Tuning an antibody against a Rieske domain

The target was a Rieske 2Fe-2S domain-containing protein from Gammaproteobacteria, possibly just one domain of it, and the binder was an antibody Fv. All structures here were predicted, and each reported effect rests on a computed assessment of the interface rather than on measurement.

Target sequence: MTIICSIADLSEGQPKIIEVAGMGSLIVLLKRGQTQVFKNRCPHANARLNADSDNILAYDEYHIYCQLHGAQFDPYTGQCVLGPCRGQGLTRLSSAVEKGLVVLKDFDQPDIV

Starting design: VH: QVQLVQSGAEVKKPGSSVKVSCKASGGTFSGNAVSWVRQAPGQGLEWMGWIYPISGYTNYAQKFQGRVIITADESSNTAYMELNSLKSEDTAVYYCAKRGYGYDGSNGKYYYIPLDIWGQGTMVTVSS VL: DIVLTQTPLSLPVSLGDQASISCRSSQSLLSPNGNNFLHWYLQKPGQSPKLLIYKASNRASGVPDRFSGSGSGTDFTLKISRVEAEDLGVYFCSQDYGQRPRTFGAGTKLELK

Structure prediction before any mutation:
């Protein structure tokens, strides 16, 4: 069980990039009481979403935004909804909140970047 | 170009419900919010709520909270707005609308255009 | 909700006149990235609204250059340099700031004297 962060470190609707030892760079999002965890890797460019800054929230304050090509992703599913990655998505990792901590439930191979 | 095609006009009695459909034709909703906006005769535009069809995430204007249900069926590219407990003041044209998008070939980026694509409207008349 | 106040509500003109329509927002529509989320629509009788100007000053595709938008923050203006017959109808300002409820001005009817 890998601990990612405290839920107190998250702001509603604001994606946060967190470096996790053994797992690499992750995107963590709290939205309407649910947490979502994605690998920080744009499926089109195979690169991190935070090319210029750590603010990866689109101007509509809803979608996750890739700064490299302007791709946008659904915050619940990670599906690409705008840009060159149609038919693809962010890799979603299974997570839960336990004792105020965001944790991974099923450990996959870490994306070490 | 995507078009939004709405279901036909309806006449309803007070206290009943109406469900208006909005189908994307020639494209998809593109993971975009579908908004519902109404216009009473001779009046302005009033936003009712939206849905993001991929996630099912909804947001409703406070005036309609508890009376409106917005749903989507992504497999059929169709969104729905149901308004319950109809009153005579609910007589209006009901529109669905979504953002359009553009593409800048010089930098390879897509971008959204605000509520650019509107359905043709559905007249709902509530009379006894 | 963000209130948009349009003036005037009725604007009688002769063809060839310059026309000017004002929209005032109860809250700033200027985002941190410098975008103003204020838009202008024209609605002709029996038709759906059509987008004219987005983000205060950008003309939508196919909109003639006699239409221009200006303003920032809370005060916005739509101008028509030379009114033509096809410009008659009701003009609405609208805002889509972030995830807030969308709102519209009450409308300005551009009509012949």
């Amino acid at each position: 069980m890998t601990i990612i962060c405290s839920i107190a470190d998250l702001s509603e609707g604001q994606p946060k990039i967190i470096e996790v030892a053994g797992m690499g760079s992750l995107i963590v999002l709290l939205k309407r009481g649910q947490t979502q965890v994605f690998k920080n890797r744009c499926p089109h460019a195979n690169a991190r979403l935070n090319a210029d800054s750590d603010n990866i929230l689109a101007y509509d304050e809803y979608h996750i935004y890739c700064q490299l090509h302007g791709a946008q992703f659904d915050p619940y599913t990670g599906q690409c909804v705008l840009g060159p990655c149609r038919g693809q998505g962010l890799t979603r990792l299974s997570s839960a909140v336990e004792k105020g901590l965001v944790v991974l439930k099923d450990f996959d191979q870490p994306d070490i970047v | 170009q995507v078009q939004l095609v709405q279901s036909g006009a309806e006449v309803k009695k007070p206290g009943s419900s109406v469900k208006v459909s909005c189908k994307a034709s020639g494209g998809t909703f593109s993971g975009n919010a579908v908004s519902w906006v109404r216009q009473a005769p001779g009046q302005g535009l009033e936003w009712m709520g939206w849905i993001y069809p991929i996630s099912g995430y909804t947001n409703y204007a406070q005036k309609f909270q508890g009376r409106v249900i917005i749903t989507a069926d992504e497999s059929s590219n169709t969104a729905y707005m149901e308004l319950n407990s109809l009153k005579s003041e609910d007589t209006a044209v009901y529109y669905c609308a979504k953002r359009g998008y553009g593409y800048d070939g010089s930098n390879g980026k897509y971008y959204y255009i605000p509520l650019d694509i509107w359905g043709q409207g559905t007249m709902v008349t509530v009379s006894s | 909700d963000i209130v948009l106040t349009q003036t005037p509500l009725s604007l009688p003109v002769s063809l060839g006149d310059q026309a000017s329509i004002s929209c005032r927002s109860s809250q700033s529509l200027l985002s941190p990235n410098g975008n103003n989320f204020l838009h202008w629509y024209l609605q002709k009788p029996g038709q759906s609204p059509k987008l004219l100007i987005y983000k205060a000053s950008n003309r939508a595709s196919g909109v003639p250059d006699r239409f221009s938008g200006s303003g920032s923050g809370t005060d916005f203006t739509l101008k028509i340099s030379r009114v033509e017959a096809e410009d008659l109808g009701v003009y609405f300002c609208s805002q889509d700031y972030g995830q807030r409820p969308r709102t519209f001005g009450a409308g300005t009817k551009l009509e012949l004297k």

HC and LC mark the antibody's heavy and light chains, each numbered sequentially, and residues without either label belong to the target.

The starting design sat mostly on target loops. In CDR-H2, HC Tyr52 lay against Tyr62 and His63, HC Ile54 against Asp74, Thr77 and Gln79, and HC Tyr57 among Lys31, Arg32, Tyr62 and Tyr76. CDR-H3 gathered three tyrosines around Leu82 and formed a salt bridge from HC Arg99 to Asp60. The light chain met the stretch from Tyr59 to Tyr62. This design served as the first lead, and each mutant was built on and compared with the current lead.

Mutant 1. Glutamine in place of HC Ser30, with phenylalanine in place of HC Ile54, was expected to enhance affinity. The short serine had only grazed Val81 and Arg86, whereas glutamine rested on Val81 and hydrogen-bonded to the Cys80 backbone. Phenylalanine kept Asp74 and Gln79 and traded Thr77 for Val81. Covering that hydrophobic valine from two positions may have helped. Both substitutions were carried forward.

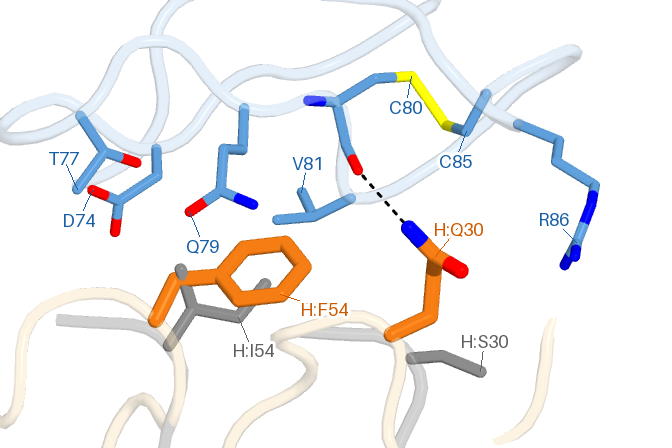
HC Ser30 to glutamine and HC Ile54 to phenylalanine near Asp74, Gln79, Cys80 and Val81, with old side chains gray, new ones orange and target residues blue. Only one of the repeated predictions is pictured each time, with dashes for its possible hydrogen bonds; only those that persist from model to model count as bonds in the text.

Mutant 2. With glutamate in place of HC Tyr110, the antibody was predicted to bind much more weakly. The tyrosine had lain across Leu82, Gly83 and Pro84 while its backbone hydrogen-bonded to that of His69. The mutant had no reliable pose, suggesting that a charged group was a poor replacement for a ring on this nonpolar patch.

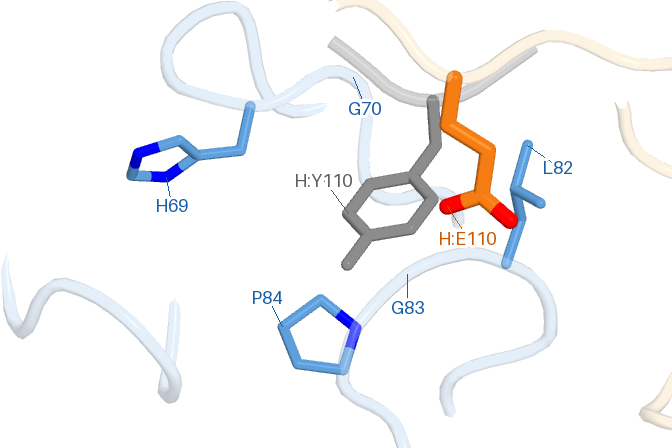
HC Tyr110 to glutamate, overlaid on the lead's pose beside His69, Leu82, Gly83 and Pro84.

Mutant 3. Glutamate in place of HC Tyr112 was predicted to tighten binding. The tyrosine had touched Gln72 and Leu82 and hydrogen-bonded to the Val81 backbone. Glutamate exchanged these contacts for a hydrogen bond to Gln72, and HC Arg99 gained one to the same residue. The amide of Gln72 apparently suited polar partners better than a bulky ring. This became the current lead.

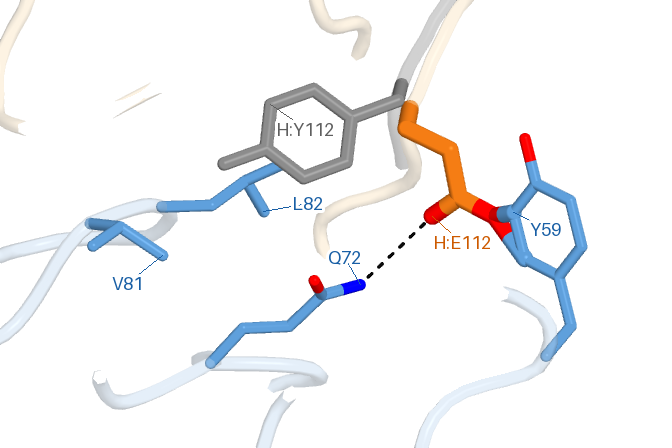
HC Tyr112 to glutamate, with Gln72, Val81 and Leu82.

Mutant 4. Phenylalanine in place of HC Tyr52, aspartate in place of HC Thr58 and aspartate in place of LC Asn33 were together expected to enhance affinity. In the lead, HC Thr58 had no consistent contact, but aspartate gave a salt bridge and a backbone hydrogen bond to Arg32. HC Phe52 kept the ring contacts with Tyr62 and His63, and LC Asp33 settled against Tyr59, which the asparagine had by then only brushed. Elsewhere, HC Tyr57 picked up Lys31 and LC Gln99 lost Tyr62. The charge pair was a plausible contributor, though its effect was not isolated. All three substitutions joined the current lead.

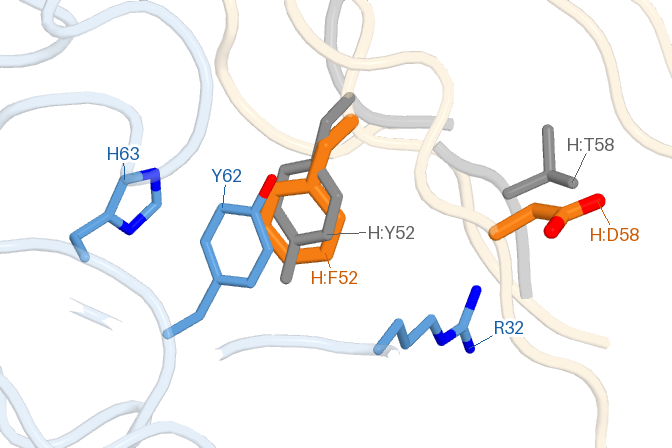
HC Tyr52 to phenylalanine and HC Thr58 to aspartate, with Arg32, Tyr62 and His63.

Mutant 5. Serine in place of HC Asn32, methionine in place of HC Tyr57 and serine in place of LC Gly98 were expected to reduce affinity sharply. No dependable pose emerged. The asparagine had hydrogen-bonded to the Val81 backbone, the tyrosine had touched Lys31, Arg32, Tyr62 and Tyr76 and hydrogen-bonded to Arg32, and the glycine had only skirted Tyr59 through Glu61. Losing either of the first two could have been costly.

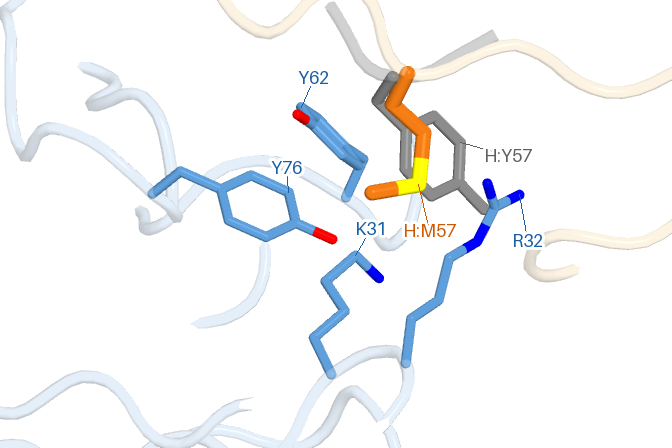
HC Tyr57 to methionine among Lys31, Arg32, Tyr62 and Tyr76.

Mutant 6. A design with glutamine in place of HC Asp58, histidine in place of HC Gly108 and valine in place of HC Lys109 was predicted to bind far more weakly. Neutral glutamine kept the backbone bond to Arg32 but not the salt bridge. The lysine had lain along Leu68 and His69 and hydrogen-bonded to the Gln67 backbone, while the shorter valine scarcely reached this loop. Histidine, like glycine, only skimmed it, and HC Tyr110 lost Leu82. These losses at separate sites may have added up.

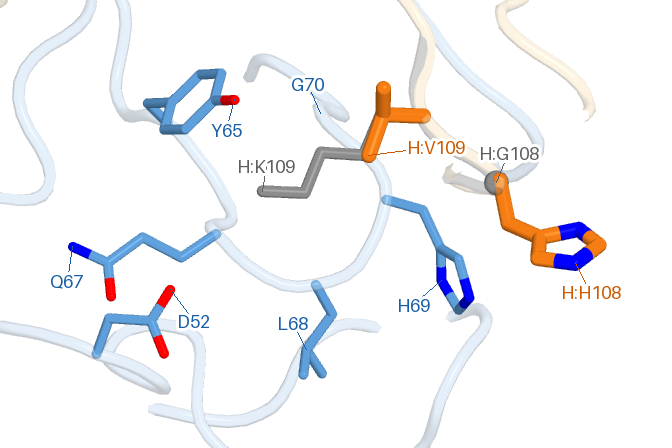
HC Gly108 to histidine and HC Lys109 to valine beside Gln67, Leu68 and His69.

Mutant 7. Alanine in place of HC Gly31, plus tyrosine in place of HC Phe54, was expected to reduce affinity greatly. Alanine pressed on Val81, which glycine had hardly touched. Tyrosine hydrogen-bonded to His63 and Asp74 but left Gln79 and Val81. Meanwhile, HC Gln30 and HC Asn32 lost their hold on Cys80 and Val81, so the new bonds seemed to come at the expense of a better arrangement.

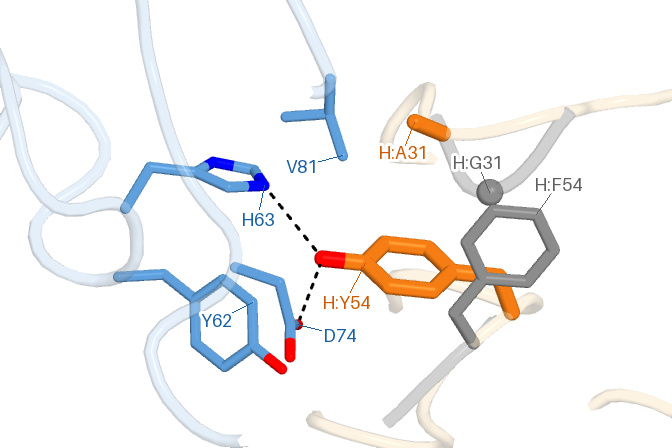
HC Gly31 to alanine and HC Phe54 to tyrosine near His63, Asp74 and Val81, with the old binder overlaid on the new pose.

Mutant 8. Glutamate in place of HC Tyr111 was predicted to weaken binding. Both side chains made only glancing contact with Leu82, so the contacts did not explain the result.

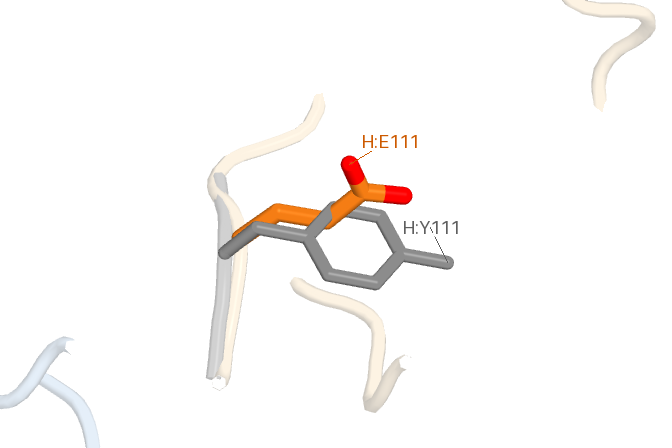
HC Tyr111 to glutamate, with no target residue close enough to draw.

Mutant 9. Given glutamate in place of HC Gly31 and tyrosine in place of HC Phe52, the antibody was predicted to bind much more weakly. The ring stayed on Tyr62 and His63. Glutamate leaned on Val81, and HC Gln30 and HC Asn32 lost the same contacts as in mutant 7, hinting that a side chain at HC position 31 crowds out its neighbours. HC Glu112 also came near the like charge of Asp60.

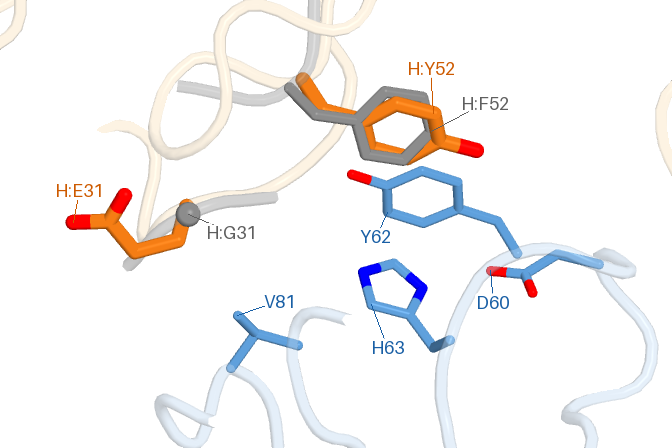
HC Gly31 to glutamate and HC Phe52 to tyrosine, with Asp60, Tyr62, His63 and Val81.

Mutant 10. Phenylalanine in place of HC Tyr57, paired with arginine in place of HC Tyr110, was expected to reduce affinity severely. The complex could not be placed with confidence. One substitution removed the hydroxyl available for bonding to Arg32, and the other put a charge where a ring had covered Leu82 through Pro84. Either could have been responsible.

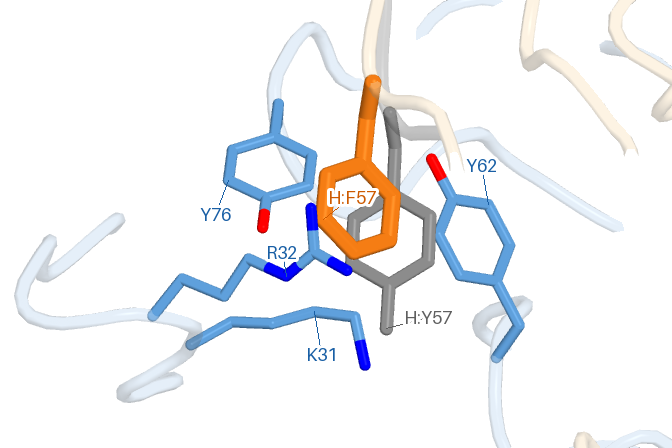
HC Tyr57 to phenylalanine, overlaid on the lead's pose among Lys31, Arg32, Tyr62 and Tyr76.

Mutant 11. Proline in place of HC Tyr110 was predicted to make binding far weaker. It touched Gly70, Leu82 and Gly83, but lost Pro84 and the backbone bond to His69, and HC Gln30 let go of Cys80 and Val81. Proline has no backbone NH to donate. Since glutamate, which has one, also fared poorly, the broad ring probably mattered too.

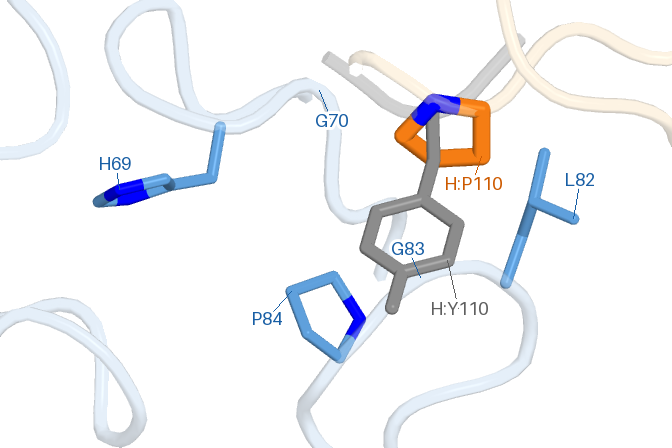
HC Tyr110 to proline near His69, Gly70, Leu82, Gly83 and Pro84.

Mutant 12. Aspartate in place of HC Tyr111 was expected to reduce affinity. Only a faint contact with Leu82 disappeared. With both acids giving this result, the tyrosine may have supported the shape of CDR-H3, or added negative charge may have been unwelcome there.

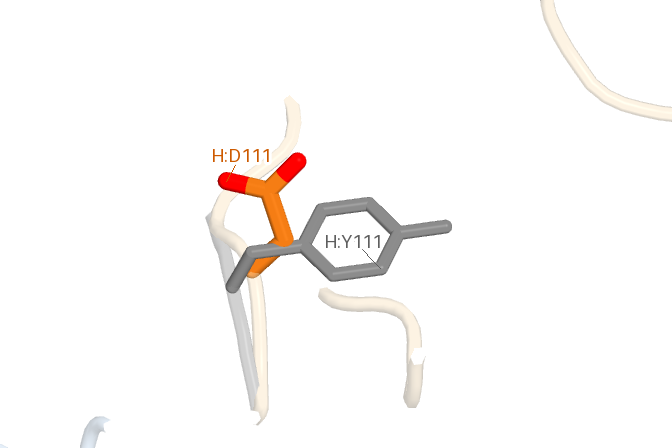
HC Tyr111 to aspartate, with no target residue within drawing range.

Mutant 13. The combination of tyrosine in place of HC Phe52, proline in place of HC Gly108 and aspartate in place of LC Gln99 was predicted to bind more weakly. Contacts at the two HC positions were unchanged. LC Gln99 had hydrogen-bonded to the Asp60 backbone, whereas aspartate lost that bond and sat against the negative Glu61. Repulsion was a likely factor, though not one tested alone.

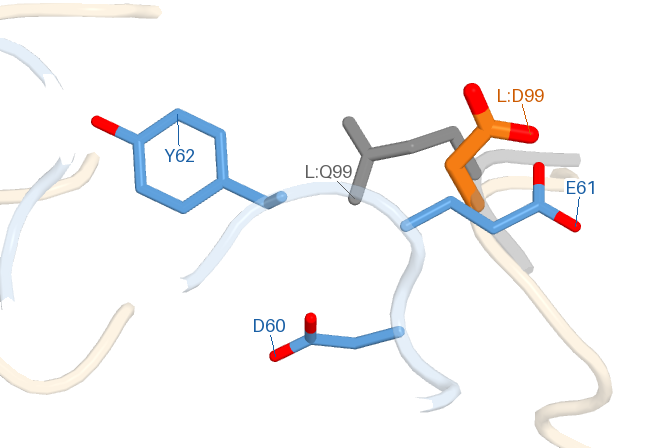
LC Gln99 to aspartate beside Asp60, Glu61 and Tyr62.

Mutant 14. Tryptophan in place of HC Tyr57, isoleucine in place of HC Lys109 and alanine in place of LC Gly98 were expected to reduce affinity. Tryptophan kept touching Arg32 and Tyr62 but lost Lys31, Tyr76 and the hydrogen bond, and the neighbouring HC Asp58 salt bridge broke. Isoleucine retained only His69, with no amine to bond to the Gln67 backbone. Alanine's firmer contact with Glu61 apparently did not compensate.

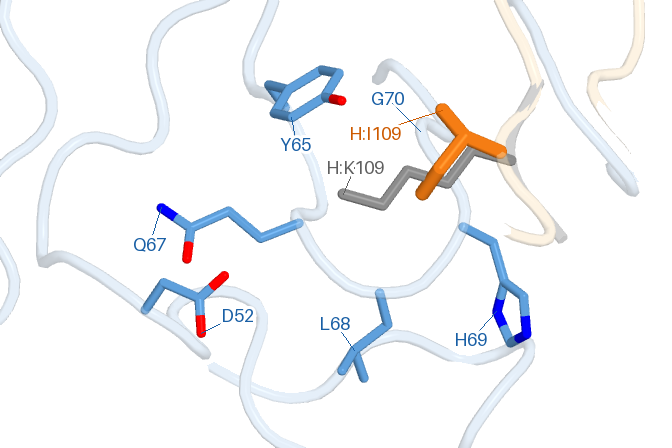
HC Lys109 to isoleucine beside Gln67, Leu68 and His69.

Mutant 15. With aspartate in place of HC Phe54 and tryptophan in place of HC Ser55, binding was predicted to be much weaker. No trustworthy pose was found. The aspartate would have faced the like charge of Asp74, and tryptophan may have been too large for the spot where serine had touched Tyr76 and hydrogen-bonded to Tyr62.

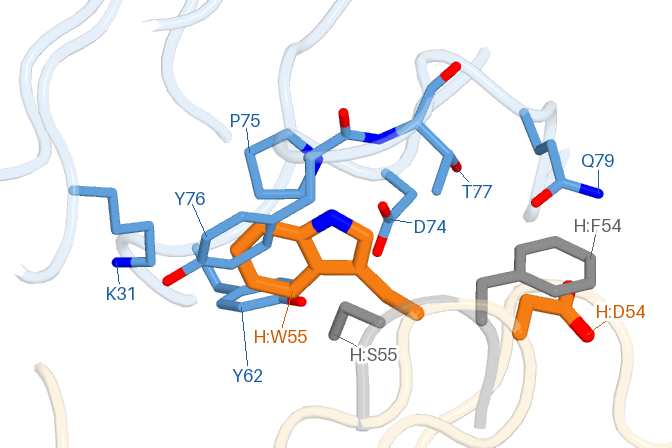
HC Phe54 to aspartate and HC Ser55 to tryptophan, overlaid on the lead's pose near Tyr62, Asp74, Tyr76 and Gln79.

Mutant 16. Asparagine in place of HC Phe52 was expected to reduce affinity substantially. The smaller, polar side chain kept Tyr62 but lost His63, and HC Tyr110 slipped off Leu82. Phenylalanine and tyrosine had each spanned Tyr62 and His63, which pointed to a need for an aromatic ring.

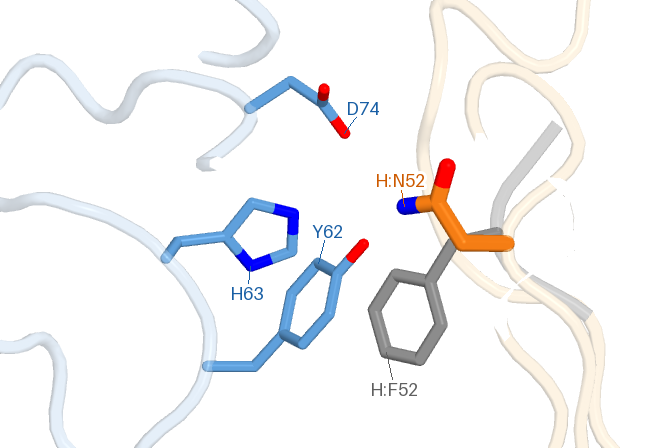
HC Phe52 to asparagine, with Tyr62, His63 and Asp74.

Mutant 17. Glycine in place of HC Arg99 was predicted to weaken binding greatly. It removed the side chain that had formed both the salt bridge to Asp60 and a hydrogen bond to Gln72, and the pose became uncertain. The arginine appeared to anchor CDR-H3, although glycine may also have loosened the loop.

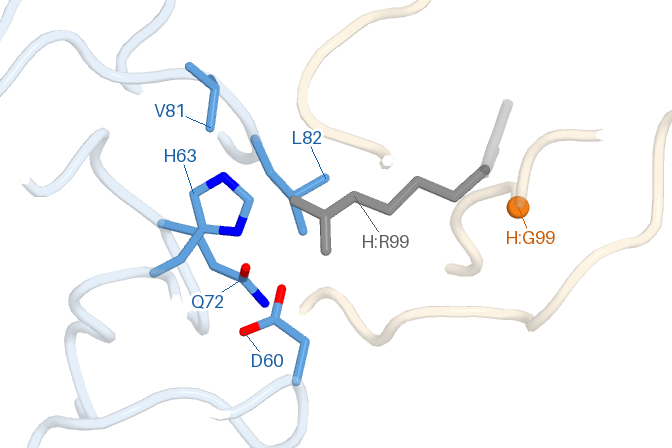
HC Arg99 to glycine near Asp60, His63 and Gln72.

The best design overall was mutant 4, which had a confidently modelled interface and was predicted to bind far more tightly than the start. It carried HC Gln30, HC Phe52, HC Phe54, HC Asp58, HC Glu112 and LC Asp33.

Final design: VH: QVQLVQSGAEVKKPGSSVKVSCKASGGTFQGNAVSWVRQAPGQGLEWMGWIFPFSGYDNYAQKFQGRVIITADESSNTAYMELNSLKSEDTAVYYCAKRGYGYDGSNGKYYEIPLDIWGQGTMVTVSS VL: DIVLTQTPLSLPVSLGDQASISCRSSQSLLSPDGNNFLHWYLQKPGQSPKLLIYKASNRASGVPDRFSGSGSGTDFTLKISRVEAEDLGVYFCSQDYGQRPRTFGAGTKLELK

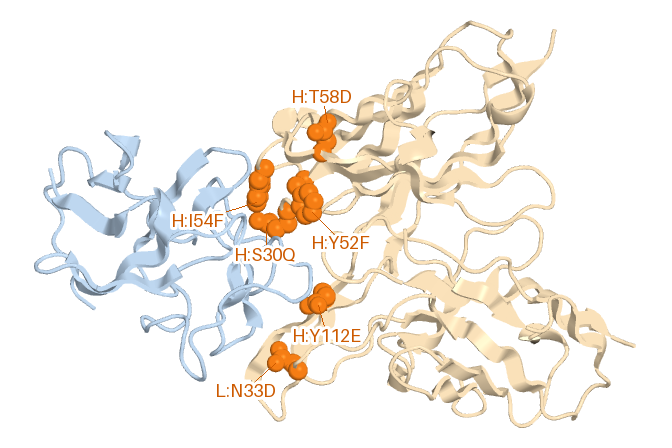
The final complex, with the target pale blue, the binder pale orange and side chains that differ from the start as orange spheres.

The predictions favored aromatic rings at HC position 52, against Tyr62 and His63, and at HC position 110, over Leu82 through Pro84. They also favored arginine at HC position 99 for Asp60, an acid at HC position 112 for Gln72, and keeping HC Tyr111 despite its scant contact. Each of these was tested by a single substitution.

Evidence from combined substitutions favored HC Gln30, HC Asn32 and HC Phe54 around Cys80 and Val81, with HC Gly31 leaving them room. It also supported a small polar HC Ser55, HC Tyr57 and HC Asp58 at Arg32, and side chains able to donate hydrogen bonds to the target backbone, as HC Lys109 and LC Gln99 did. The things to avoid, on these predictions, were charge or proline on the Leu82 patch, acids at HC position 111 or directly facing Glu61 or Asp74, and extra bulk that displaced existing contacts.